# A minibinder against an SCP2 sterol-binding domain

The target was an SCP2 sterol-binding domain-containing protein from Sporolactobacillaceae.

Target sequence: MLRERSEHFIDALSQKPSLTPLYKNRRFTVEIQDGYERVWIELADGKCRLLDTEPLEVDITVSGDAQMIETLMDGRERMLLMDEEGRLEVDGTLRNLLALESLFVLTGDEADSWHHRA

Starting design, 74 residues: DNYSLSELYKRLRKLGLTDIADELEEVMEFLEDLKKVANSSKASEKEKERYSKFLNLYIDEVSENMTEKIKENE

Predicted complex (target, then binder):
């Protein structure tokens, strides 16, 4: 379920304080939807939390089927490569997208391979 | 490969590729944050290694992309 995955990601991120430079001095809100559920995650001032209600503004939107969202949130593949291949639909500023992509990848399992590209 | 991102930025400006140069500046700002991650005293040696590989992957990809854009417009 998308909400449970989001809670797992937030918990994993909280255990990696070395990553806070990516969201310490900025605020951005992410909407993620998998066709069944929709969640909002706020990254601001070095903290990450799930929002209980739809925020007034959303900086990043991510949509895809549940399996693609699982792959993304487990940090197994890079978000922007998945978007380029049509496996996700992603919108936002490049700087925010790179920050979010990095957070998913770097909180993911180190056993997974993610360093492909070009 | 040959040029730093700052040098690529300056060349993009000289060529009048202003929108591309602005985009590179945003990427460079993000990369400064990622450098802090890769050098964080809160990271283990294994984490620093992983973060540094990820940082270098982005630097290489951006450098290749911007170099191609410059060559296409020279």
């Amino acid at each position: 379920m998308l909400r449970e995955r989001s809670e797992h990601f937030i918990d994993a991120l909280s255990q990696k304080p070395s990553l806070t430079p990516l969201y310490k001095n900025r605020r951005f809100t992410v909407e993620i939807q998998d066709g069944y559920e929709r969640v909002w995650i706020e990254l601001a001032d070095g903290k990450c939390r799930l929002l209980d209600t739809e925020p007034l503004e959303v900086d990043i939107t991510v949509s895809g089927d549940a399996q693609m969202i699982e792959t993304l949130m487990d940090g197994r593949e890079r978000m922007l490569l998945m978007d380029e291949e049509g496996r996700l639909e992603v919108d936002g500023t490049l700087r925010n997208l790179l920050a979010l992509e990095s957070l998913f990848v770097l909180t993911g399992d180190e056993a997974d391979s993610w360093h492909h590209r070009a | 490969d040959n040029y730093s991102l700052s040098e690529l930025y300056k060349r993009l400006r000289k060529l009048g590729l202003t929108d591309i140069a602005d985009e590179l500046e945003e990427v460079m700002e993000f990369l400064e944050d990622l450098k802090k991650v890769a050098n964080s005293s809160k990271a283990s040696e294994k984490e620093k290694e992983r973060y540094s590989k990820f940082l270098n992957l982005y630097i290489d990809e951006v450098s290749e992309n911007m170099t191609e854009k410059i060559k296409e417009n020279e």

The binder lay against the target with its second and third helices. On helix 2, F30 met a nonpolar patch formed by target L22, L98 and A99. On helix 3, Y51 and F54 covered target L19, V105, L106 and W114, with salt bridges around the edges. All structures and binding outcomes here were computed predictions, not measurements.

Each variant was built on the reference, the best design so far, and replaced it only if predicted to be better. Substituted positions always belong to the binder.

## The end of helix 2 and the face of helix 3

The first substitution was V to A at position 37, where valine touched target L19, P21 and L22. Predicted affinity was essentially unchanged. Alanine reached only P21, suggesting that the leucine contacts contributed little.

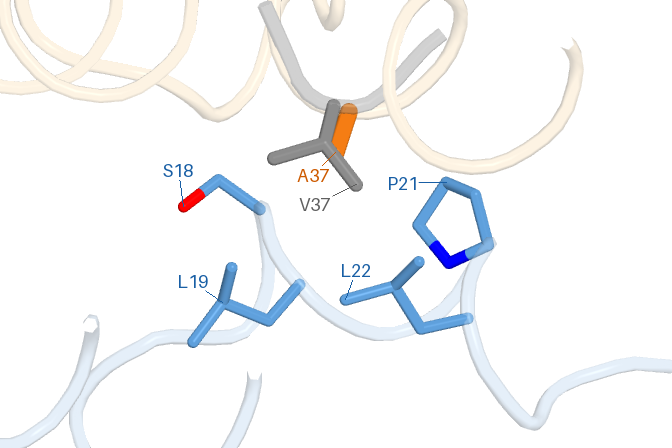
V to A at position 37 near target L19, P21 and L22, with the old side chain gray, the new one orange and target residues blue. In every panel, a dashed line is a polar contact in that particular model; the text counts only contacts that most of the models share.

Y to Q at position 58 removed a ring that rested on target L98 and hydrogen-bonded to E101. The modelled interaction got stronger, and this variant became the reference. Glutamine only grazed target R78, L98, E101 and S102, so a slimmer, flexible side chain may simply have fitted this partly polar site better.

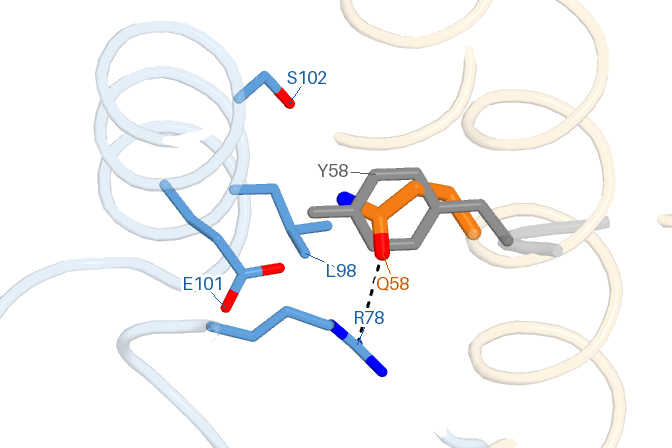
Y to Q at position 58, beside target R78, L98, E101 and S102.

The next variant combined K to E at position 36, V to A at 37 and F to L at 54. The lysine had touched target P21, the valine S18, L19, P21 and L22, and the phenylalanine S102, V105, L106 and W114. Predicted affinity rose, and all three were carried into the new reference. E36 kept P21 and gained a salt bridge to target K24, A37 touched P21, and L54 kept the ring's partners. Binder Q58 also hydrogen-bonded to the backbone of target L98. Better charge pairing and a closer fit may have helped, but no single substitution could be credited.

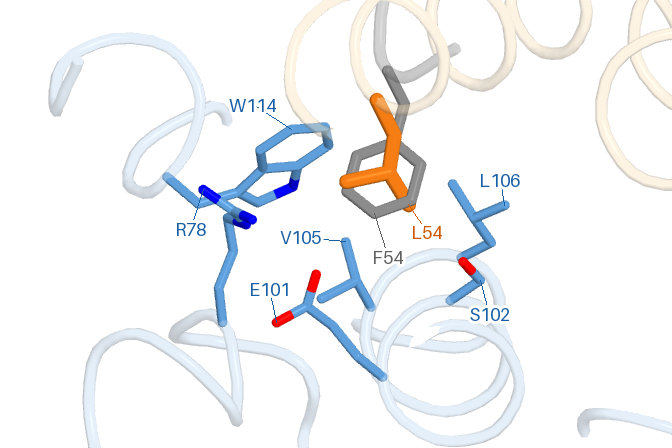
F to L at position 54, among target S102, V105, L106 and W114.

## Around target P21 and the interface edges

D to N at position 33 neutralized a side chain that only brushed target P21, L22 and R95. This was predicted to be tolerated. Asparagine settled against P21, and the charge seemed dispensable.

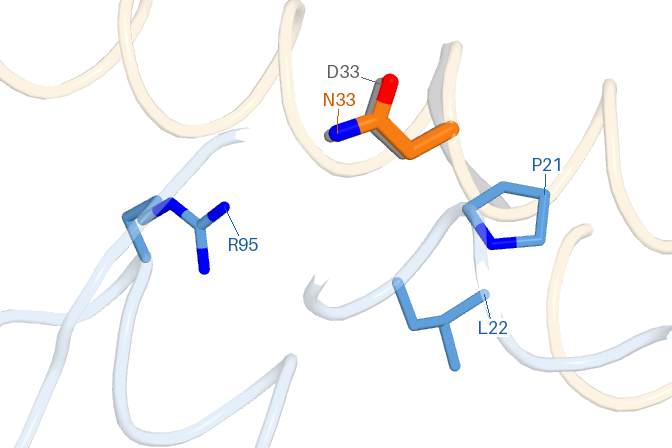
D to N at position 33, near target P21, L22 and R95.

Another variant joined A to S at positions 37 and 43 with E to G at 61. The alanines had touched target P21 and, faintly, S18, respectively; the glutamate paired with target R78 but lay near acidic E84 and E101. Predicted affinity held level. S37 hydrogen-bonded to the backbone of target S18, S43 stayed peripheral, and G61 lost contact. Removing attraction and repulsion together may have cost little.

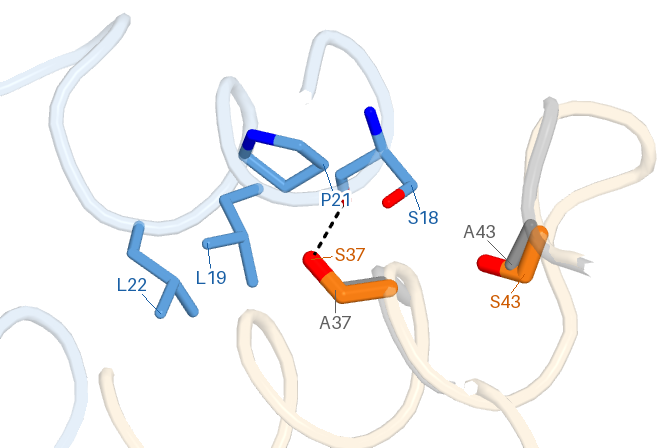
A to S at positions 37 and 43, near target S18, L19 and P21.

L to A at position 34, E to S at 36 and A to I at 43 altered residues that met target L22, P21 and K24, and the fringe of S18, respectively. Together they were predicted to diminish binding. A34 scarcely reached L22, S36 lost contact, and I43 added little. Binder K42 also left target P17 and S18, and Y51 lost its hydrogen bond to S18. Thinner packing along this edge was a plausible cause.

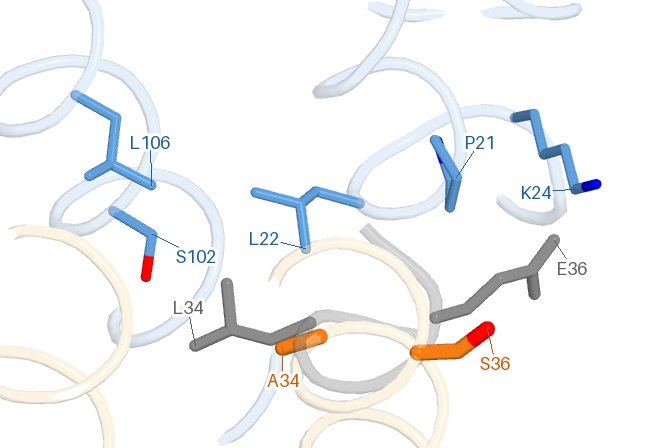
L to A at position 34 and E to S at 36, near target P21, L22 and K24.

## Helix 3 against the target helix bearing S102

D to R at position 33 came with L to I at 54 and 57. The aspartate had skimmed target P21, L22 and R95, L54 had covered S102, V105, L106 and W114, and L57 had touched W114. The modelled interaction was about as strong as before. R33 stayed marginal, I54 kept V105 and L106, and I57 met target R78. The salt bridge from binder E36 to target K24 disappeared, suggesting it was not essential.

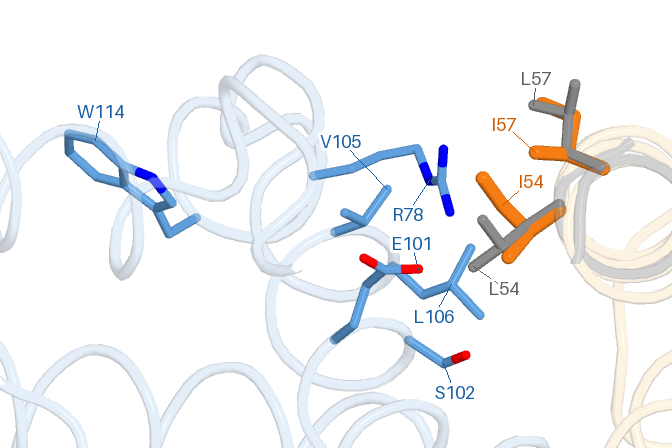
L to I at positions 54 and 57, near target R78, V105, L106 and W114.

Q to M at position 58 replaced an amide that hydrogen-bonded to target E101, S102 and the backbone of L98. Predicted affinity hardly moved. Methionine lay against L98 and E101 without those bonds, consistent with a slender shape mattering more than polarity.

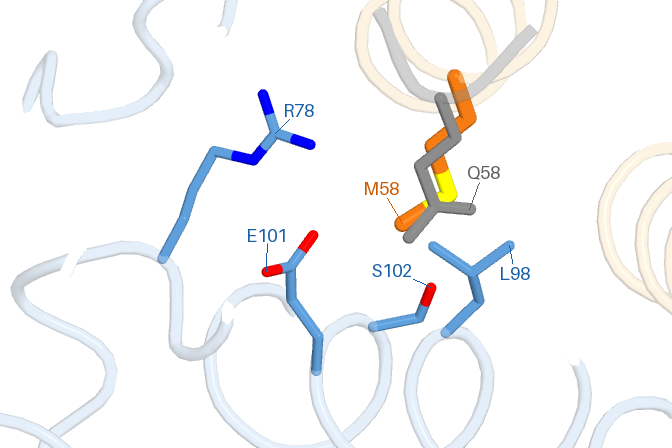
Q to M at position 58, beside target L98, E101 and S102.

## The start of helix 2 and the connecting loop

E to P at position 23 removed a side chain resting on target L94. The substitution was predicted to be tolerated. Proline made no lasting contact, so this spot probably contributed little.

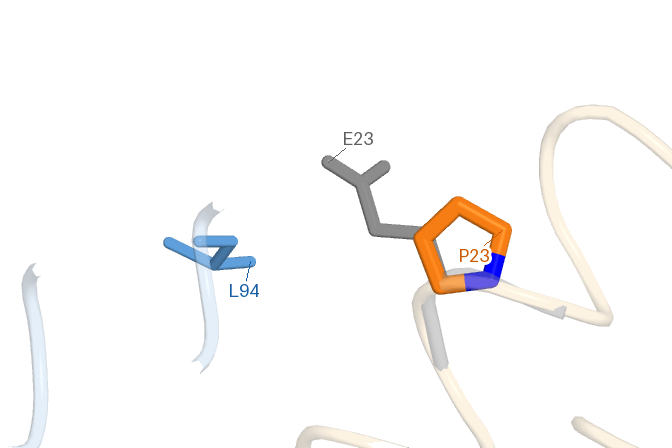
E to P at position 23, near target L94.

E to T at position 26, K to L at 42 and K to T at 53 changed residues touching target R95, P17 and S18, and H115, respectively. Predicted affinity stayed comparable. Each kept its partners, and T53 added target W114, suggesting that these contacts did not require charge.

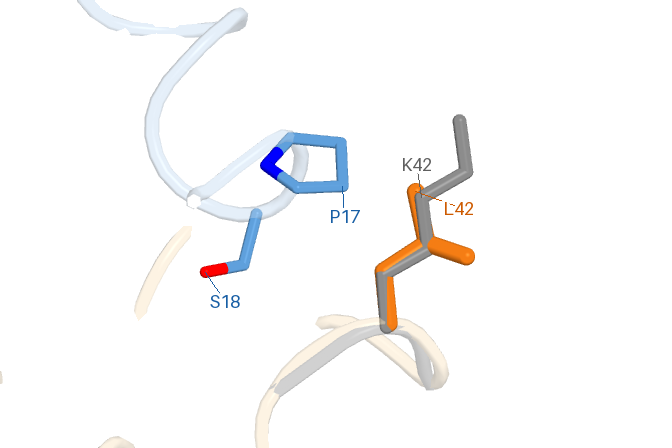
K to L at position 42, beside target P17 and S18.

Position 26, whose glutamate leaned on target R95, was then changed alone, from E to L. The modelled interaction got neither stronger nor weaker. Leucine kept the contact, which probably relied on the side chains' carbon portions.

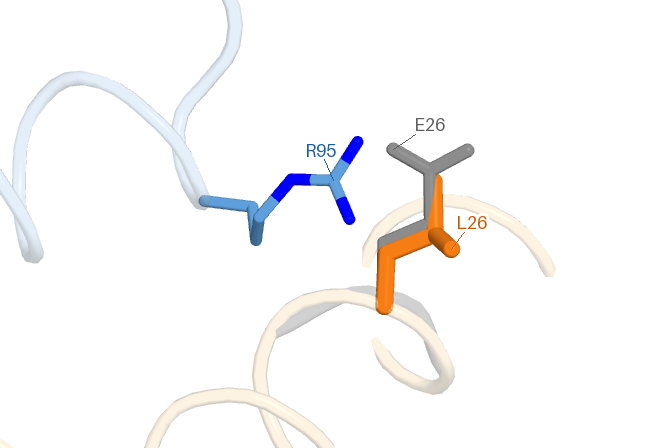
E to L at position 26, beside target R95.

## Helix 3 near target E110

K to G at position 46, R to K at 50 and L to M at 54 were combined. K46 had formed a salt bridge with target E110, R50 had touched E110 and hydrogen-bonded to the V105 backbone, and L54 had covered target S102, V105, L106 and W114. Predicted affinity was similar. G46 lost contact, K50 bonded to the backbones of target V105 and G108, and M54 kept leucine's partners while adding E101. The conservative replacements apparently did much the same jobs.

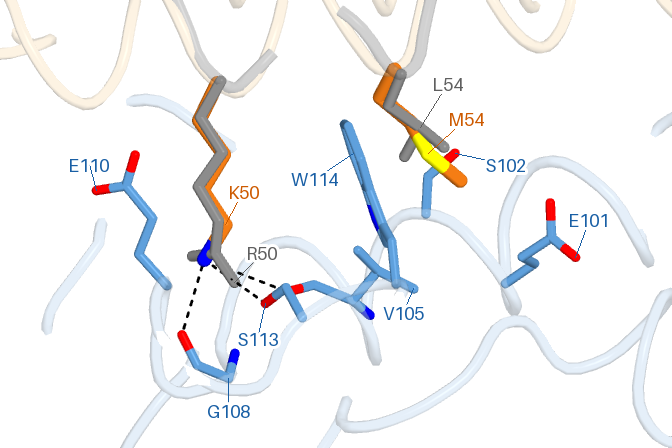
R to K at position 50 and L to M at 54, near target V105, G108, E110 and W114.

R to A at position 50 cut away the side chain reaching target V105 and E110. This too was predicted to be tolerated. Alanine only brushed target L106 and W114, implying that the backbone hydrogen bond was expendable.

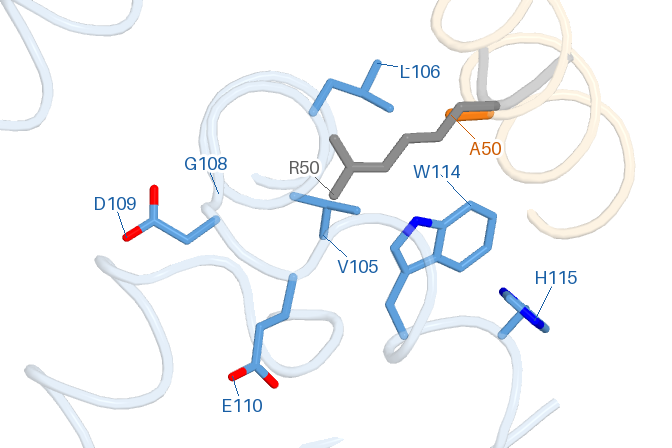
R to A at position 50, near target V105, L106, E110 and W114.

## Across the three binder helices

One variant made F to G at position 30, E to D at 36 and E to F at 61. The phenylalanine had covered target L22, R95, L98 and A99, while the glutamates paired with target K24 and R78, respectively. Predicted affinity showed no clear change. G30 lost nearly all contact, D36 kept P21 without the salt bridge, and F61 lay on target L80 and E84. That new packing may have offset the lost ring, but neither change was isolated.

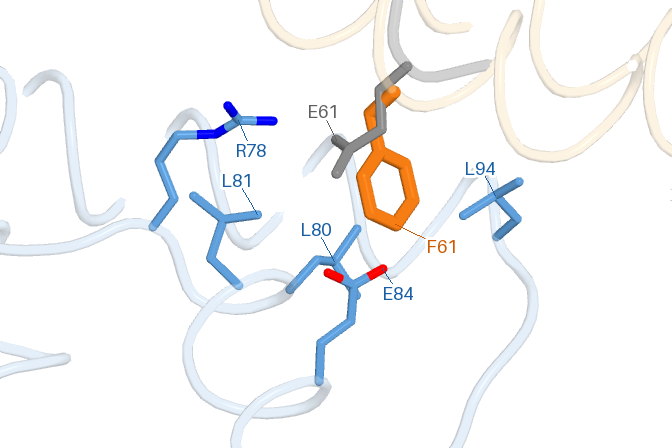
E to F at position 61, near target R78, L80 and E84.

S to P at position 6, L to A at 8 and E to K at 49 involved residues with no persistent target contact. The modelled interaction remained much the same. The replacements also stayed clear of the target, which probably explained the result.

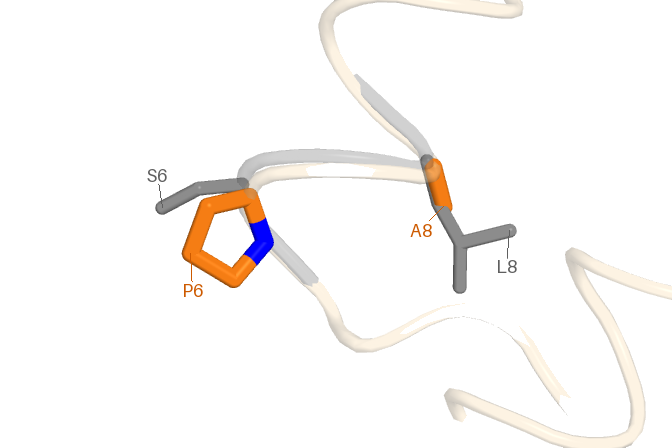
S to P at position 6 and L to A at 8, with no target residue close enough to draw.

D to E at position 33, E to S at 36 and L to G at 57 changed a loose neighbour of target P21, the partner of P21 and K24, and a contact with W114, respectively. Predicted affinity fell. E33 gained a salt bridge to target R26, but S36 lost contact, binder A37 left P21, and G57 only grazed target R78. Uncovering P21, or loosening helix 3 with glycine, could have been responsible.

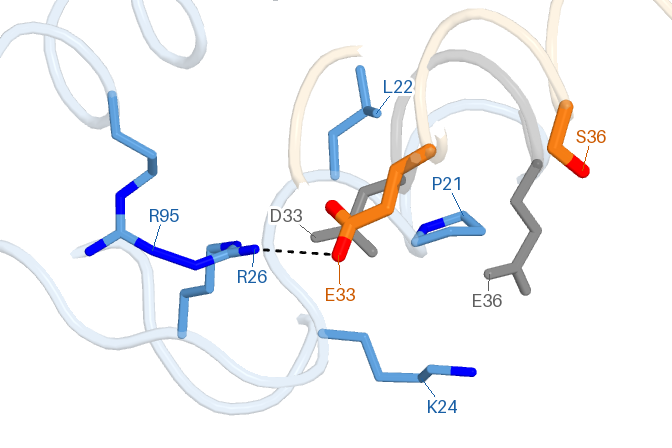
D to E at position 33 and E to S at 36, near target P21, K24 and R26.

E to G at position 23, D to S at 33 and A to Y at 37 replaced residues touching target L94, the margins of P21, L22 and R95, and P21, respectively. The combination was predicted to be damaging. G23 lost contact, S33 skimmed L22, and Y37 lay on target S18 and L19. Binder E36 lost target P21 and K24, and K42 lost P17, so the bulky ring may have pushed this edge apart.

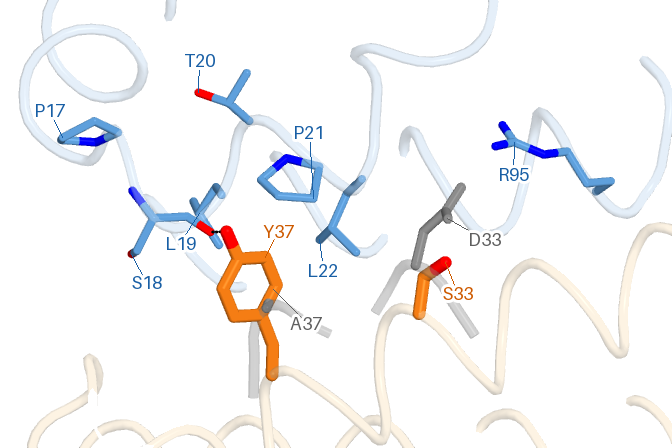
A to Y at position 37 and D to S at 33, near target S18, L19, P21 and L22.

## What the target wants from a binder

The best design carried Y to Q at position 58, K to E at 36, V to A at 37 and F to L at 54. Its modelled interaction was stronger than the starting design's, with a confidently predicted interface.

Final sequence: DNYSLSELYKRLRKLGLTDIADELEEVMEFLEDLKEAANSSKASEKEKERYSKLLNLQIDEVSENMTEKIKENE

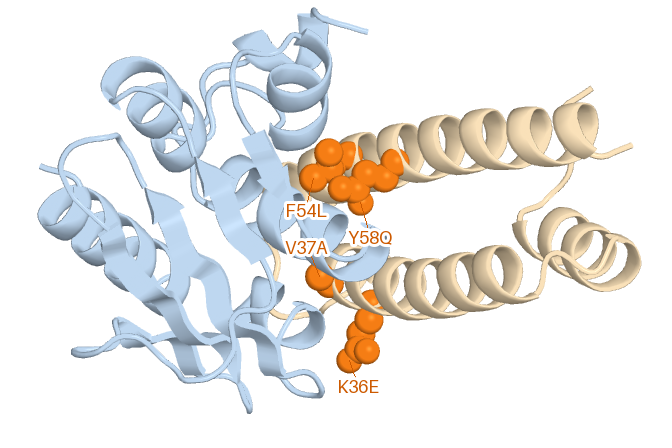
The final complex, with the target pale blue, the binder pale orange and side chains differing from the start as orange spheres.

The predictions favored a slender side chain, Q or M, over tyrosine at binder position 58, and an aliphatic one, L, I or M, at 54 against target V105 and L106. Binder F30, L34 and Y51 supplied further nonpolar contact, although F30 could be lost in one combination and Y51 was never varied.

Near target P21, the predictions favored E or D at binder position 36 and a small residue at 37. Every variant with lower predicted affinity lost the contact between position 36 and P21, whereas the K24 salt bridge could go without clear cost. Serine at 36, tyrosine at 37, alanine at 34 and glycine at 57 looked best avoided, though each appeared only alongside other substitutions. Binder positions 23, 26, 33 and 50 were predicted to be permissive.